# Substitutions in a nanobody against a bacterial antitoxin

## The starting design

The starting design was a 123-residue nanobody (VHH) modelled against a bacterial antitoxin, possibly a single domain of that protein.

Target sequence: MVTYGTNELIPSSEFAKKFGTYLTQIKDHSVDKLAILKNNRVEAVVISKDEYESMKEALKEVEAKQILTSIKKGLNDVKDNRTHSIDTLWDQLDD

Starting nanobody: QVQLQESGGGLVQAGDSLRLSCAASGRTSGIYLMGWFRQAPGKEREFVAASADYHIVQDSVKGRFTISRNNAKNTVYLQMNSLKPEDTAVYYCVASIIRLTLSQILNGEYMYWGQGTQVTVSS

Backbone model:
Amino acid sequence: MVTYGTNELIPSSEFAKKFGTYLTQIKDHSVDKLAILKNNRVEAVVISKDEYESMKEALKEVEAKQILTSIKKGLNDVKDNRTHSIDTLWDQLDD
Amino acid sequence: QVQLQESGGGLVQAGDSLRLSCAASGRTSGIYLMGWFRQAPGKEREFVAASADYHIVQDSVKGRFTISRNNAKNTVYLQMNSLKPEDTAVYYCVASIIRLTLSQILNGEYMYWGQGTQVTVSS
């Protein structure tokens, strides 16, 4: 569950009125994020472009490591039954 | 109809940590929000933290205080790290069975209040 500071919670009407001010806070890193309240619920979170792209890149790295680990484990299991094609497959999976 | 019991207060030195607990009893079904307010000597009550469908903490304690909740036990916790003399106050557990606006949360408009637990931080 995400925790917000009191300065990170903005009603949607206030955000609309002062959009440029809040955008500057995000760009200048005066806040980590802004949570937009509608009907007393957090409906959206605004972060900088750089933060979003960093999060997307980190997710790609985690997913790639998980896939590689699974492939290496499967190849080790097959290698115990040993054929020439196993050795060729290992060479193809070398990063 | 809902009783709130705080525990975990005490006297500590600056830089220490302390964990407050608050258990709700009575008609506890449907408690929506639980949280913490505090009042220092000679000052007005102020919001510290709350837990509902999201967590909120006062900016002045963000990074030092963490709120958590166990819904099965109807218990809210406040982990207070890197305590400072200005954190000295009576800490009140608060609760509501209905959703509150941000203004109501910050202004202390809760249905239920605990008796309070003293936290004293010496330099």

Numbering is sequential along each chain, not by an antibody scheme. All structures and binding effects here are computational predictions, with no experimental measurement behind them.

CDR2 lay along the target's N-terminal segment, the backbone of H55 hydrogen-bonding to that of target V2 and Y4, and the backbone of V57 to that of target Y4 and T6. Binder Y54, I56 and L102 gathered around target L9, while binder F47, Q58 and D59 met target T6. Binder D53 formed a salt bridge with target R41, and framework K62 did so with target E8 and D32. From CDR3, R99 and T101 rested against target N40.

Each candidate was made from, and compared with, the baseline, meaning the best design up to that point.

## Candidate 1: Q58->N

Incorporating Q58->N was predicted to leave affinity about the same. Binder Q58 had hydrogen-bonded to target T6, which asparagine, one methylene shorter, only grazed. The salt bridge from binder D53 to target R41 also disappeared, so neither polar contact seemed essential. The baseline was unchanged.

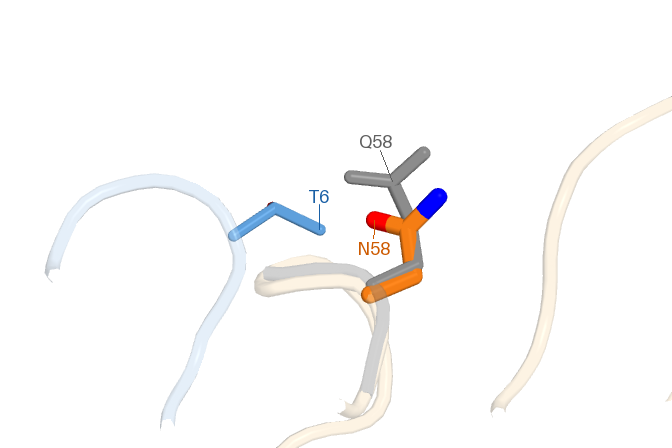
Q58->N beside target T6, with the old side chain in gray, the new one in orange and target residues in blue. Here and below, any dashes link polar atoms that lie close in one sampled model; the text follows the consensus of the predictions, so the two can differ.

## Candidate 2: Y54->F and L102->V

The Y54->F, L102->V mutant was expected to bind about as well as the baseline. Phenylalanine kept the tyrosine's packing against target Y4, L9 and V42, while the smaller valine held target L37 but no longer reached L9. Binder I56 lost target T6, and binder R99 lost target N40. These losses carried no evident cost, but neither substitution was kept.

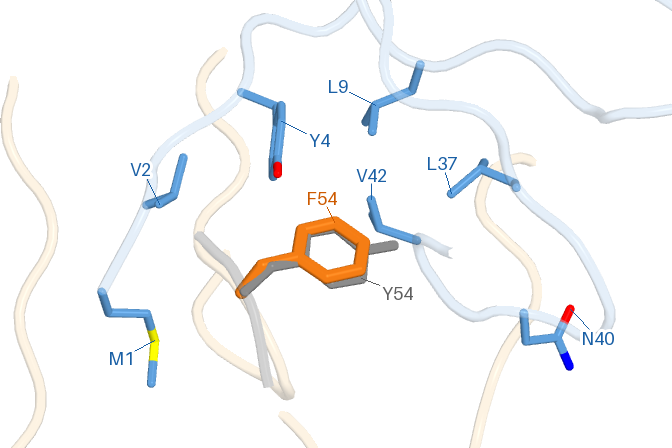
Y54->F among target M1, V2, Y4, L9, L37, N40 and V42.

## Candidate 3: Y54->F and H55->R

The computed effect of Y54->F with H55->R on binding was essentially null. Binder F54 retained the ring's contacts and added target L37. Arginine lay against target M1 and T3 as histidine had, keeping the backbone bond to target Y4 but not the one to V2. The small gain and loss may have offset each other, and the baseline stood.

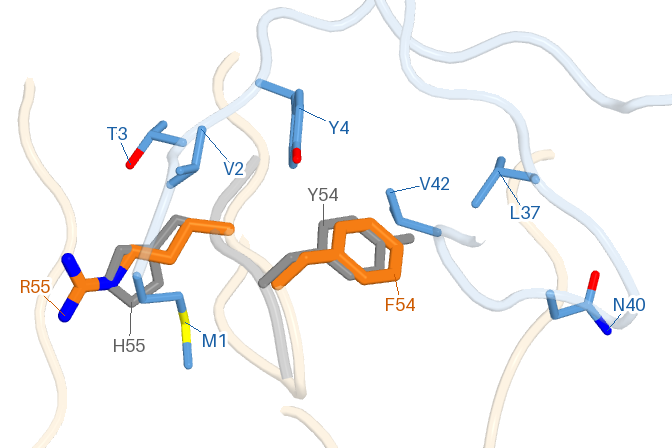
Y54->F and H55->R with target M1, V2, T3, Y4, L37, N40 and V42.

## Candidate 4: Y54->R and D59->G

For Y54->R with D59->G, the prediction was that binding fell sharply. No reliable pose emerged, so the new contacts could not be read. Arginine would bring a charge to the largely nonpolar patch of target Y4, L9 and V42, and glycine would remove the side chain that had hydrogen-bonded to target N7. Either could have been responsible, and both were discarded.

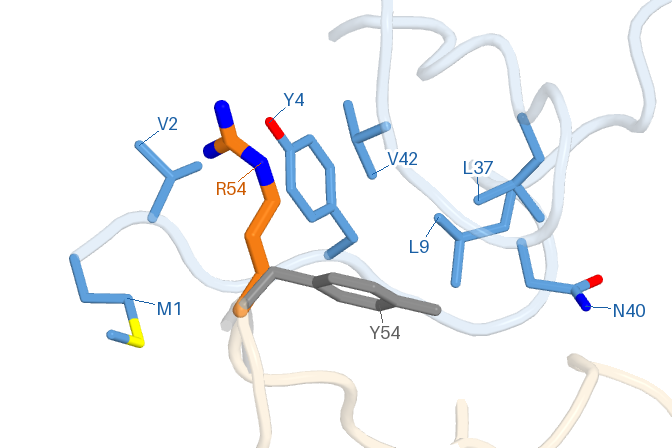
Y54->R, laid onto the earlier design's pose, near target Y4, L9, L37 and V42.

## Candidate 5: D53->P

Incorporating D53->P was predicted to reduce affinity. Binder D53 had paired with target R41, and the proline variant could not be placed with confidence. Since candidate 1 had lost that salt bridge harmlessly, a change in CDR2 shape seemed a likelier cause, proline restricting the backbone just before the paired stretch. Aspartate stayed.

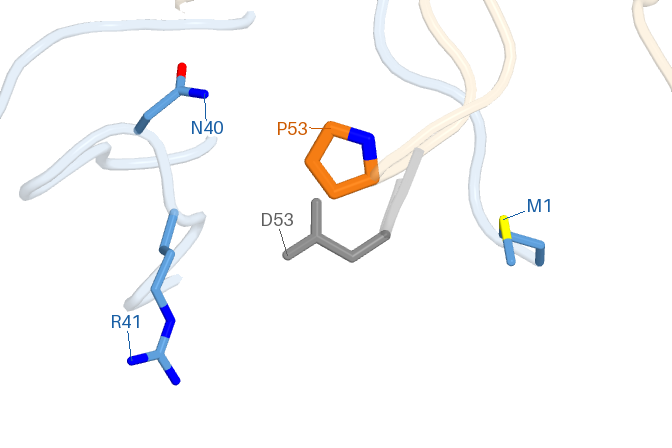
D53->P with target M1, N40 and R41.

## Candidate 6: H55->R and D59->N

The H55->R, D59->N mutant was expected to bind more tightly than the baseline. Binder R55 again kept histidine's packing on target M1 and T3 but lost the backbone bond to V2. N59 reproduced the aspartate's contacts with target T6 and N7, and binder Y54 gained target L37.

The contacts hardly explained the gain. Removing a negative charge near target E8 may have helped, but asparagine was not tested alone. This candidate became the baseline.

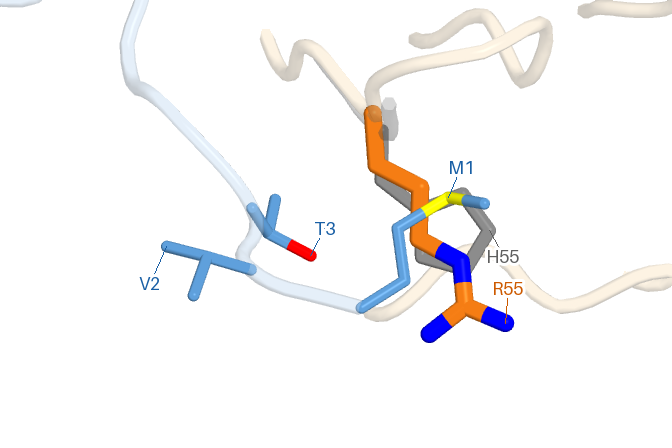
H55->R beside target M1, V2 and T3.

## Candidate 7: D53->G

The computed effect of D53->G on binding was unfavorable. Glycine gave up the salt bridge to target R41 and only brushed target M1, while binder R99 lost its hydrogen bond to the target N40 backbone. With both a rigid and a flexible replacement faring worse, aspartate may have helped to shape the loop. It was retained.

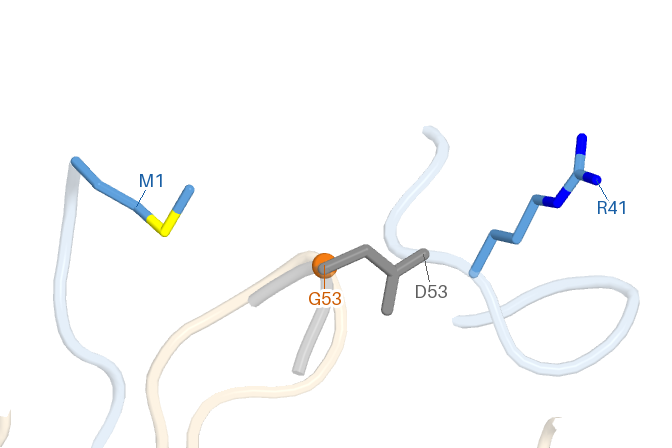
D53->G with target M1 and R41.

## Candidate 8: V57->I and L106->W

For V57->I with L106->W, the prediction was that binding rose. Isoleucine preserved valine's packing on target T3 and backbone bonds to Y4 and T6. In CDR3, L106 had scarcely reached target T6, whereas tryptophan lay against both T6 and L9. Binder R55 regained its backbone bond to target V2, binder L102 added target P11, and binder Y54 lost target L37.

The broad indole plausibly covered more nonpolar surface, though its share could not be separated from isoleucine's. Both entered the baseline.

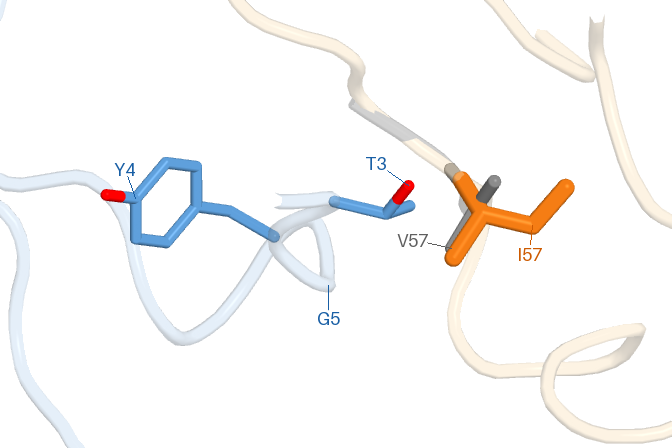
V57->I alongside target T3, Y4 and G5.

## Candidate 9: Q58->R and R99->L

Incorporating Q58->R and R99->L was predicted to reduce affinity severely. Binder R58 lost glutamine's hydrogen bond to target T6. Leucine still touched target R41 and removed the like-charge pairing with it, but gave up arginine's packing on target N40 and hydrogen bond to its backbone. Both sets of contacts had been lost earlier without penalty, so their loss alone did not explain the drop. The baseline stood.

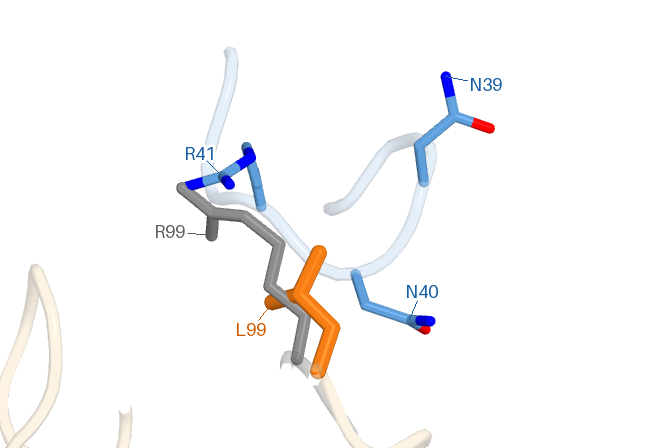
R99->L with target N39, N40 and R41.

## Candidate 10: I98->T

The I98->T mutant was expected to bind more tightly than the baseline. Neither isoleucine nor threonine at this CDR3 position made a steady contact with the target, so the contacts offered no explanation. A smaller, more polar side chain may have influenced how the loop settled. T98 was carried forward.

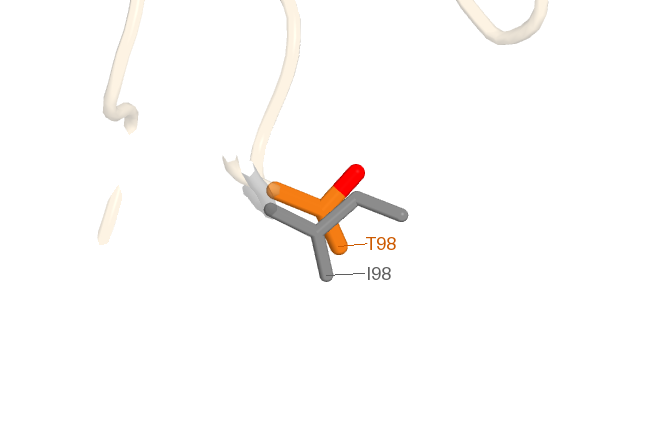
I98->T, with no target residue close enough to be drawn.

## Candidate 11: Y54->D and R55->H

The computed effect of Y54->D with R55->H on binding was strongly unfavorable. Aspartate kept only target Y4, abandoning L9 and V42. Histidine preserved the backbone pairing but lacked the hydrogen bond that binder R55 by then made to the target M1 backbone. Binder I56 also lost target T6, and binder R99 its bond to target N40.

Histidine had served in the starting design, so suspicion fell on the short, charged side chain that replaced a ring at a nonpolar patch. Neither substitution was kept.

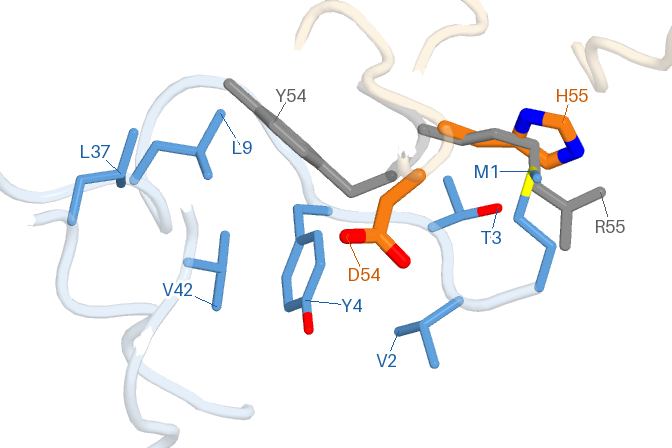
R55->H and Y54->D with target M1, V2, T3, Y4, L9, L37 and V42.

## Candidate 12: N59->D and W106->L

For N59->D with W106->L, the prediction was that binding fell. Aspartate made a hydrogen bond to target N7, which binder N59 by then only leaned against. Leucine lost tryptophan's hold on target L9 and barely met T6. Binder L102 lost target P11, while binder Y54 regained target L37. Reduced packing, restored negative charge or both may have outweighed the added bond. N59 and W106 remained.

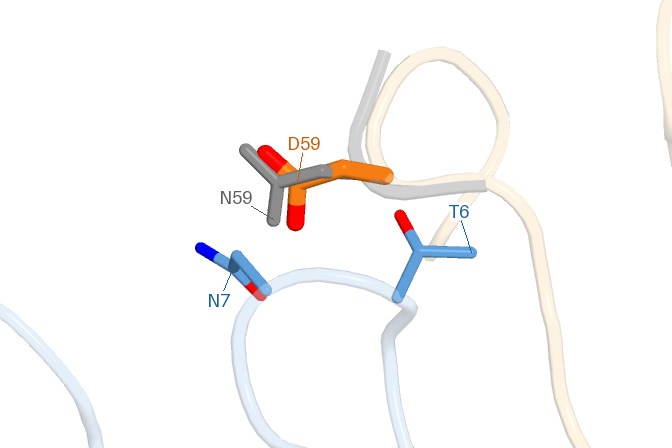
N59->D beside target T6 and N7.

## Candidate 13: Y54->F

Incorporating Y54->F was predicted to make little difference to affinity. Phenylalanine covered target Y4, L9 and V42 as tyrosine had, and only the contact between binder I56 and target T6 was lost. Tested alone, the substitution suggested that the hydroxyl was dispensable so long as the ring remained. The baseline kept tyrosine.

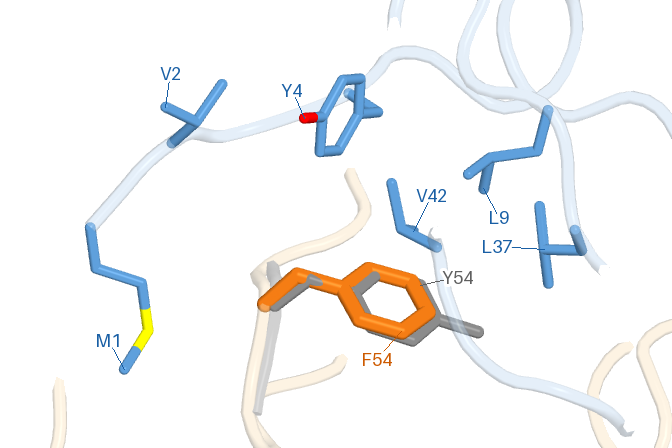
Y54->F among target M1, V2, Y4, L9, L37 and V42.

## Candidate 14: R99->S and L100->P

The R99->S, L100->P mutant was expected to bind less tightly than the baseline. Serine still hydrogen-bonded to target N40 but lacked arginine's packing on N40 and R41. Proline, like leucine, only skimmed target N40. Binder D53 recovered a salt bridge to target R41 that the baseline lacked, but binder N59 lost its backbone bond to target T6 and binder T101 left target N40. Lost packing or a stiffened CDR3 could have been responsible, and the pair was dropped.

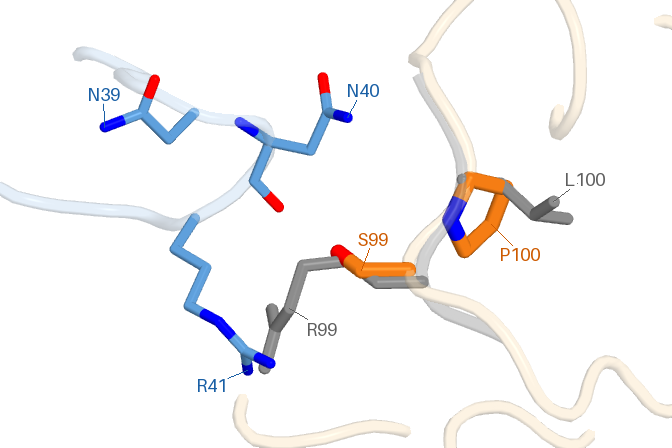
R99->S and L100->P near target N39, N40 and R41.

## Candidate 15: I57->R

The computed effect of I57->R on binding was strongly unfavorable. Binder I57 had rested on target T3 and paired with the backbone of Y4 and T6, but arginine yielded no trustworthy pose. Valine and isoleucine are compact, beta-branched residues that favor an extended backbone, and a long, charged replacement may have unsettled the pairing. Isoleucine stayed.

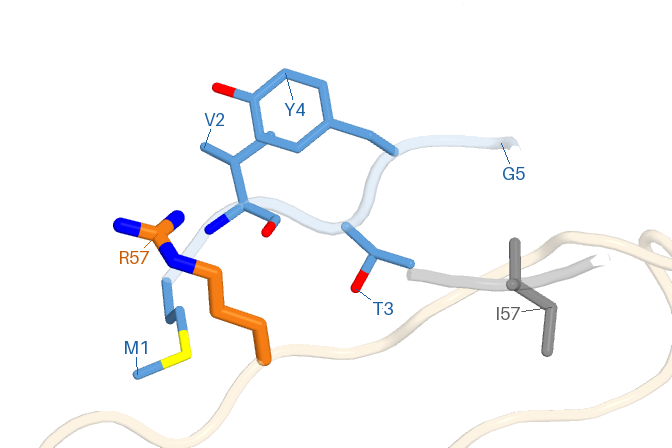
I57->R, laid onto the earlier design's pose, with target M1, V2, T3, Y4 and G5.

## Candidate 16: L102->M

For L102->M, the prediction was that binding fell. Methionine kept leucine's contacts with target L9 and L37 but lost P11. Valine had been tolerated in candidate 2, on an earlier baseline, so a branched side chain may suit this spot better than a flexible, linear one. Leucine was retained.

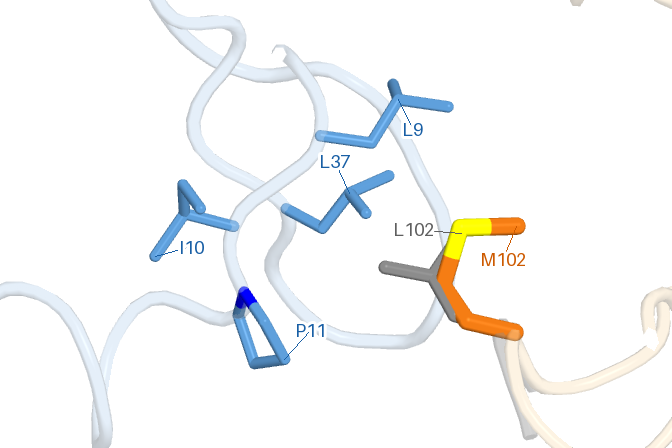
L102->M with target L9, I10, P11 and L37.

## Candidate 17: R55->H

Incorporating R55->H was predicted to leave affinity about the same. Histidine kept the packing on target M1 and T3 and the backbone bonds to V2 and Y4. Arginine's bond to the target M1 backbone went, as did the contact between binder I56 and target T6. This pointed indirectly to D59->N for the gain in candidate 6, and to Y54->D for the loss in candidate 11. The baseline kept arginine.

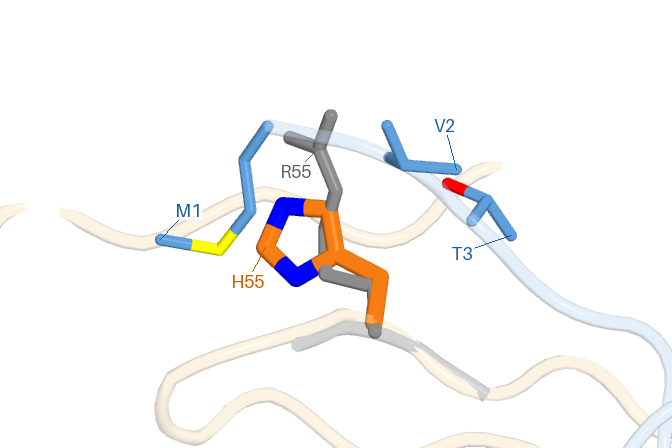
R55->H beside target M1, V2 and T3.

## Candidate 18: R99->Q and W106->Q

The R99->Q, W106->Q mutant was expected to bind far less tightly than the baseline. Binder Q99 touched target N40 but lost arginine's hydrogen bond and its contact with target R41. Binder Q106 left target L9 and only grazed T6. Binder R55, T101 and L102 lost contacts with target V2, N40 and P11, respectively, although binder Y54 gained target L37. The interface seemed to loosen broadly, with neither substitution separable as the cause. Both were discarded.

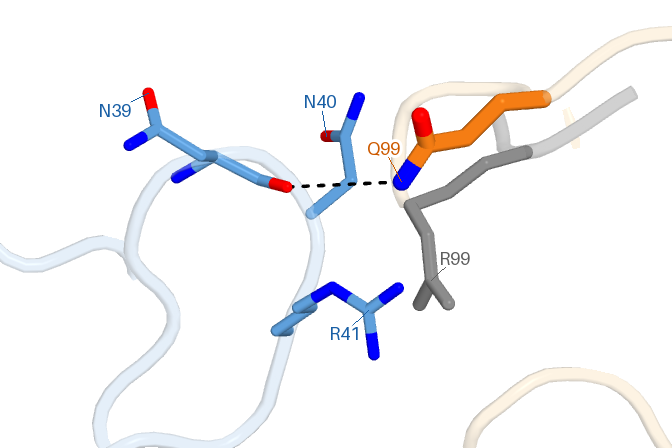
R99->Q with target N39, N40 and R41.

## The final design

The best design was candidate 10, carrying H55->R, V57->I, D59->N, I98->T and L106->W. It was predicted to bind far better than the starting nanobody, with moderate confidence in the modelled interface.

Final nanobody: QVQLQESGGGLVQAGDSLRLSCAASGRTSGIYLMGWFRQAPGKEREFVAASADYRIIQNSVKGRFTISRNNAKNTVYLQMNSLKPEDTAVYYCVASITRLTLSQIWNGEYMYWGQGTQVTVSS

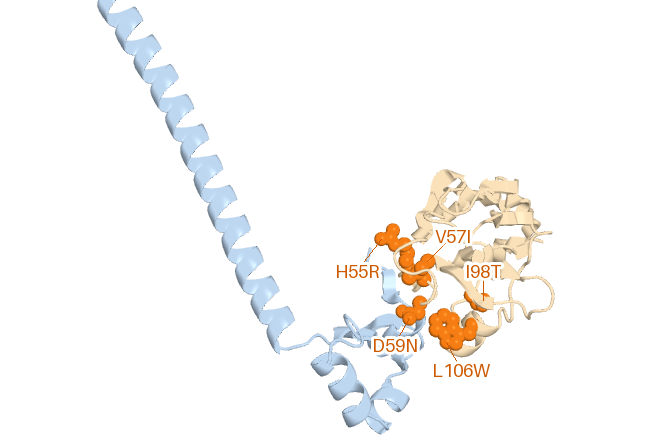
The whole final complex, with the target in pale blue, the binder in pale orange and side chains that differ from the start as orange spheres.

## What this target wants from a binder

The predictions favored a CDR2 that paired its backbone with target V2, Y4 and T6 through binder positions 55 and 57. Position 55 accepted histidine or arginine, whereas 57 suited valine or isoleucine and fared much worse with arginine.

They also favored nonpolar cover around target L9. That meant an aromatic ring at binder 54, either tyrosine or phenylalanine, and leucine over methionine at 102. Tryptophan at 106 was probably useful, although it was never changed alone. Both candidates with a charge at 54 were predicted to bind far worse.

Elsewhere, the models preferred threonine to isoleucine at binder 98, for reasons the contacts did not show, and probably asparagine to aspartate at 59. Proline and glycine at 53 were best avoided. Arginine at 99, facing target N40 and R41, appeared worth keeping despite the neighboring like charge, although every replacement came with a second substitution. Individual side-chain hydrogen bonds and salt bridges were poor guides to predicted binding, which seemed to rest more on backbone pairing and nonpolar packing.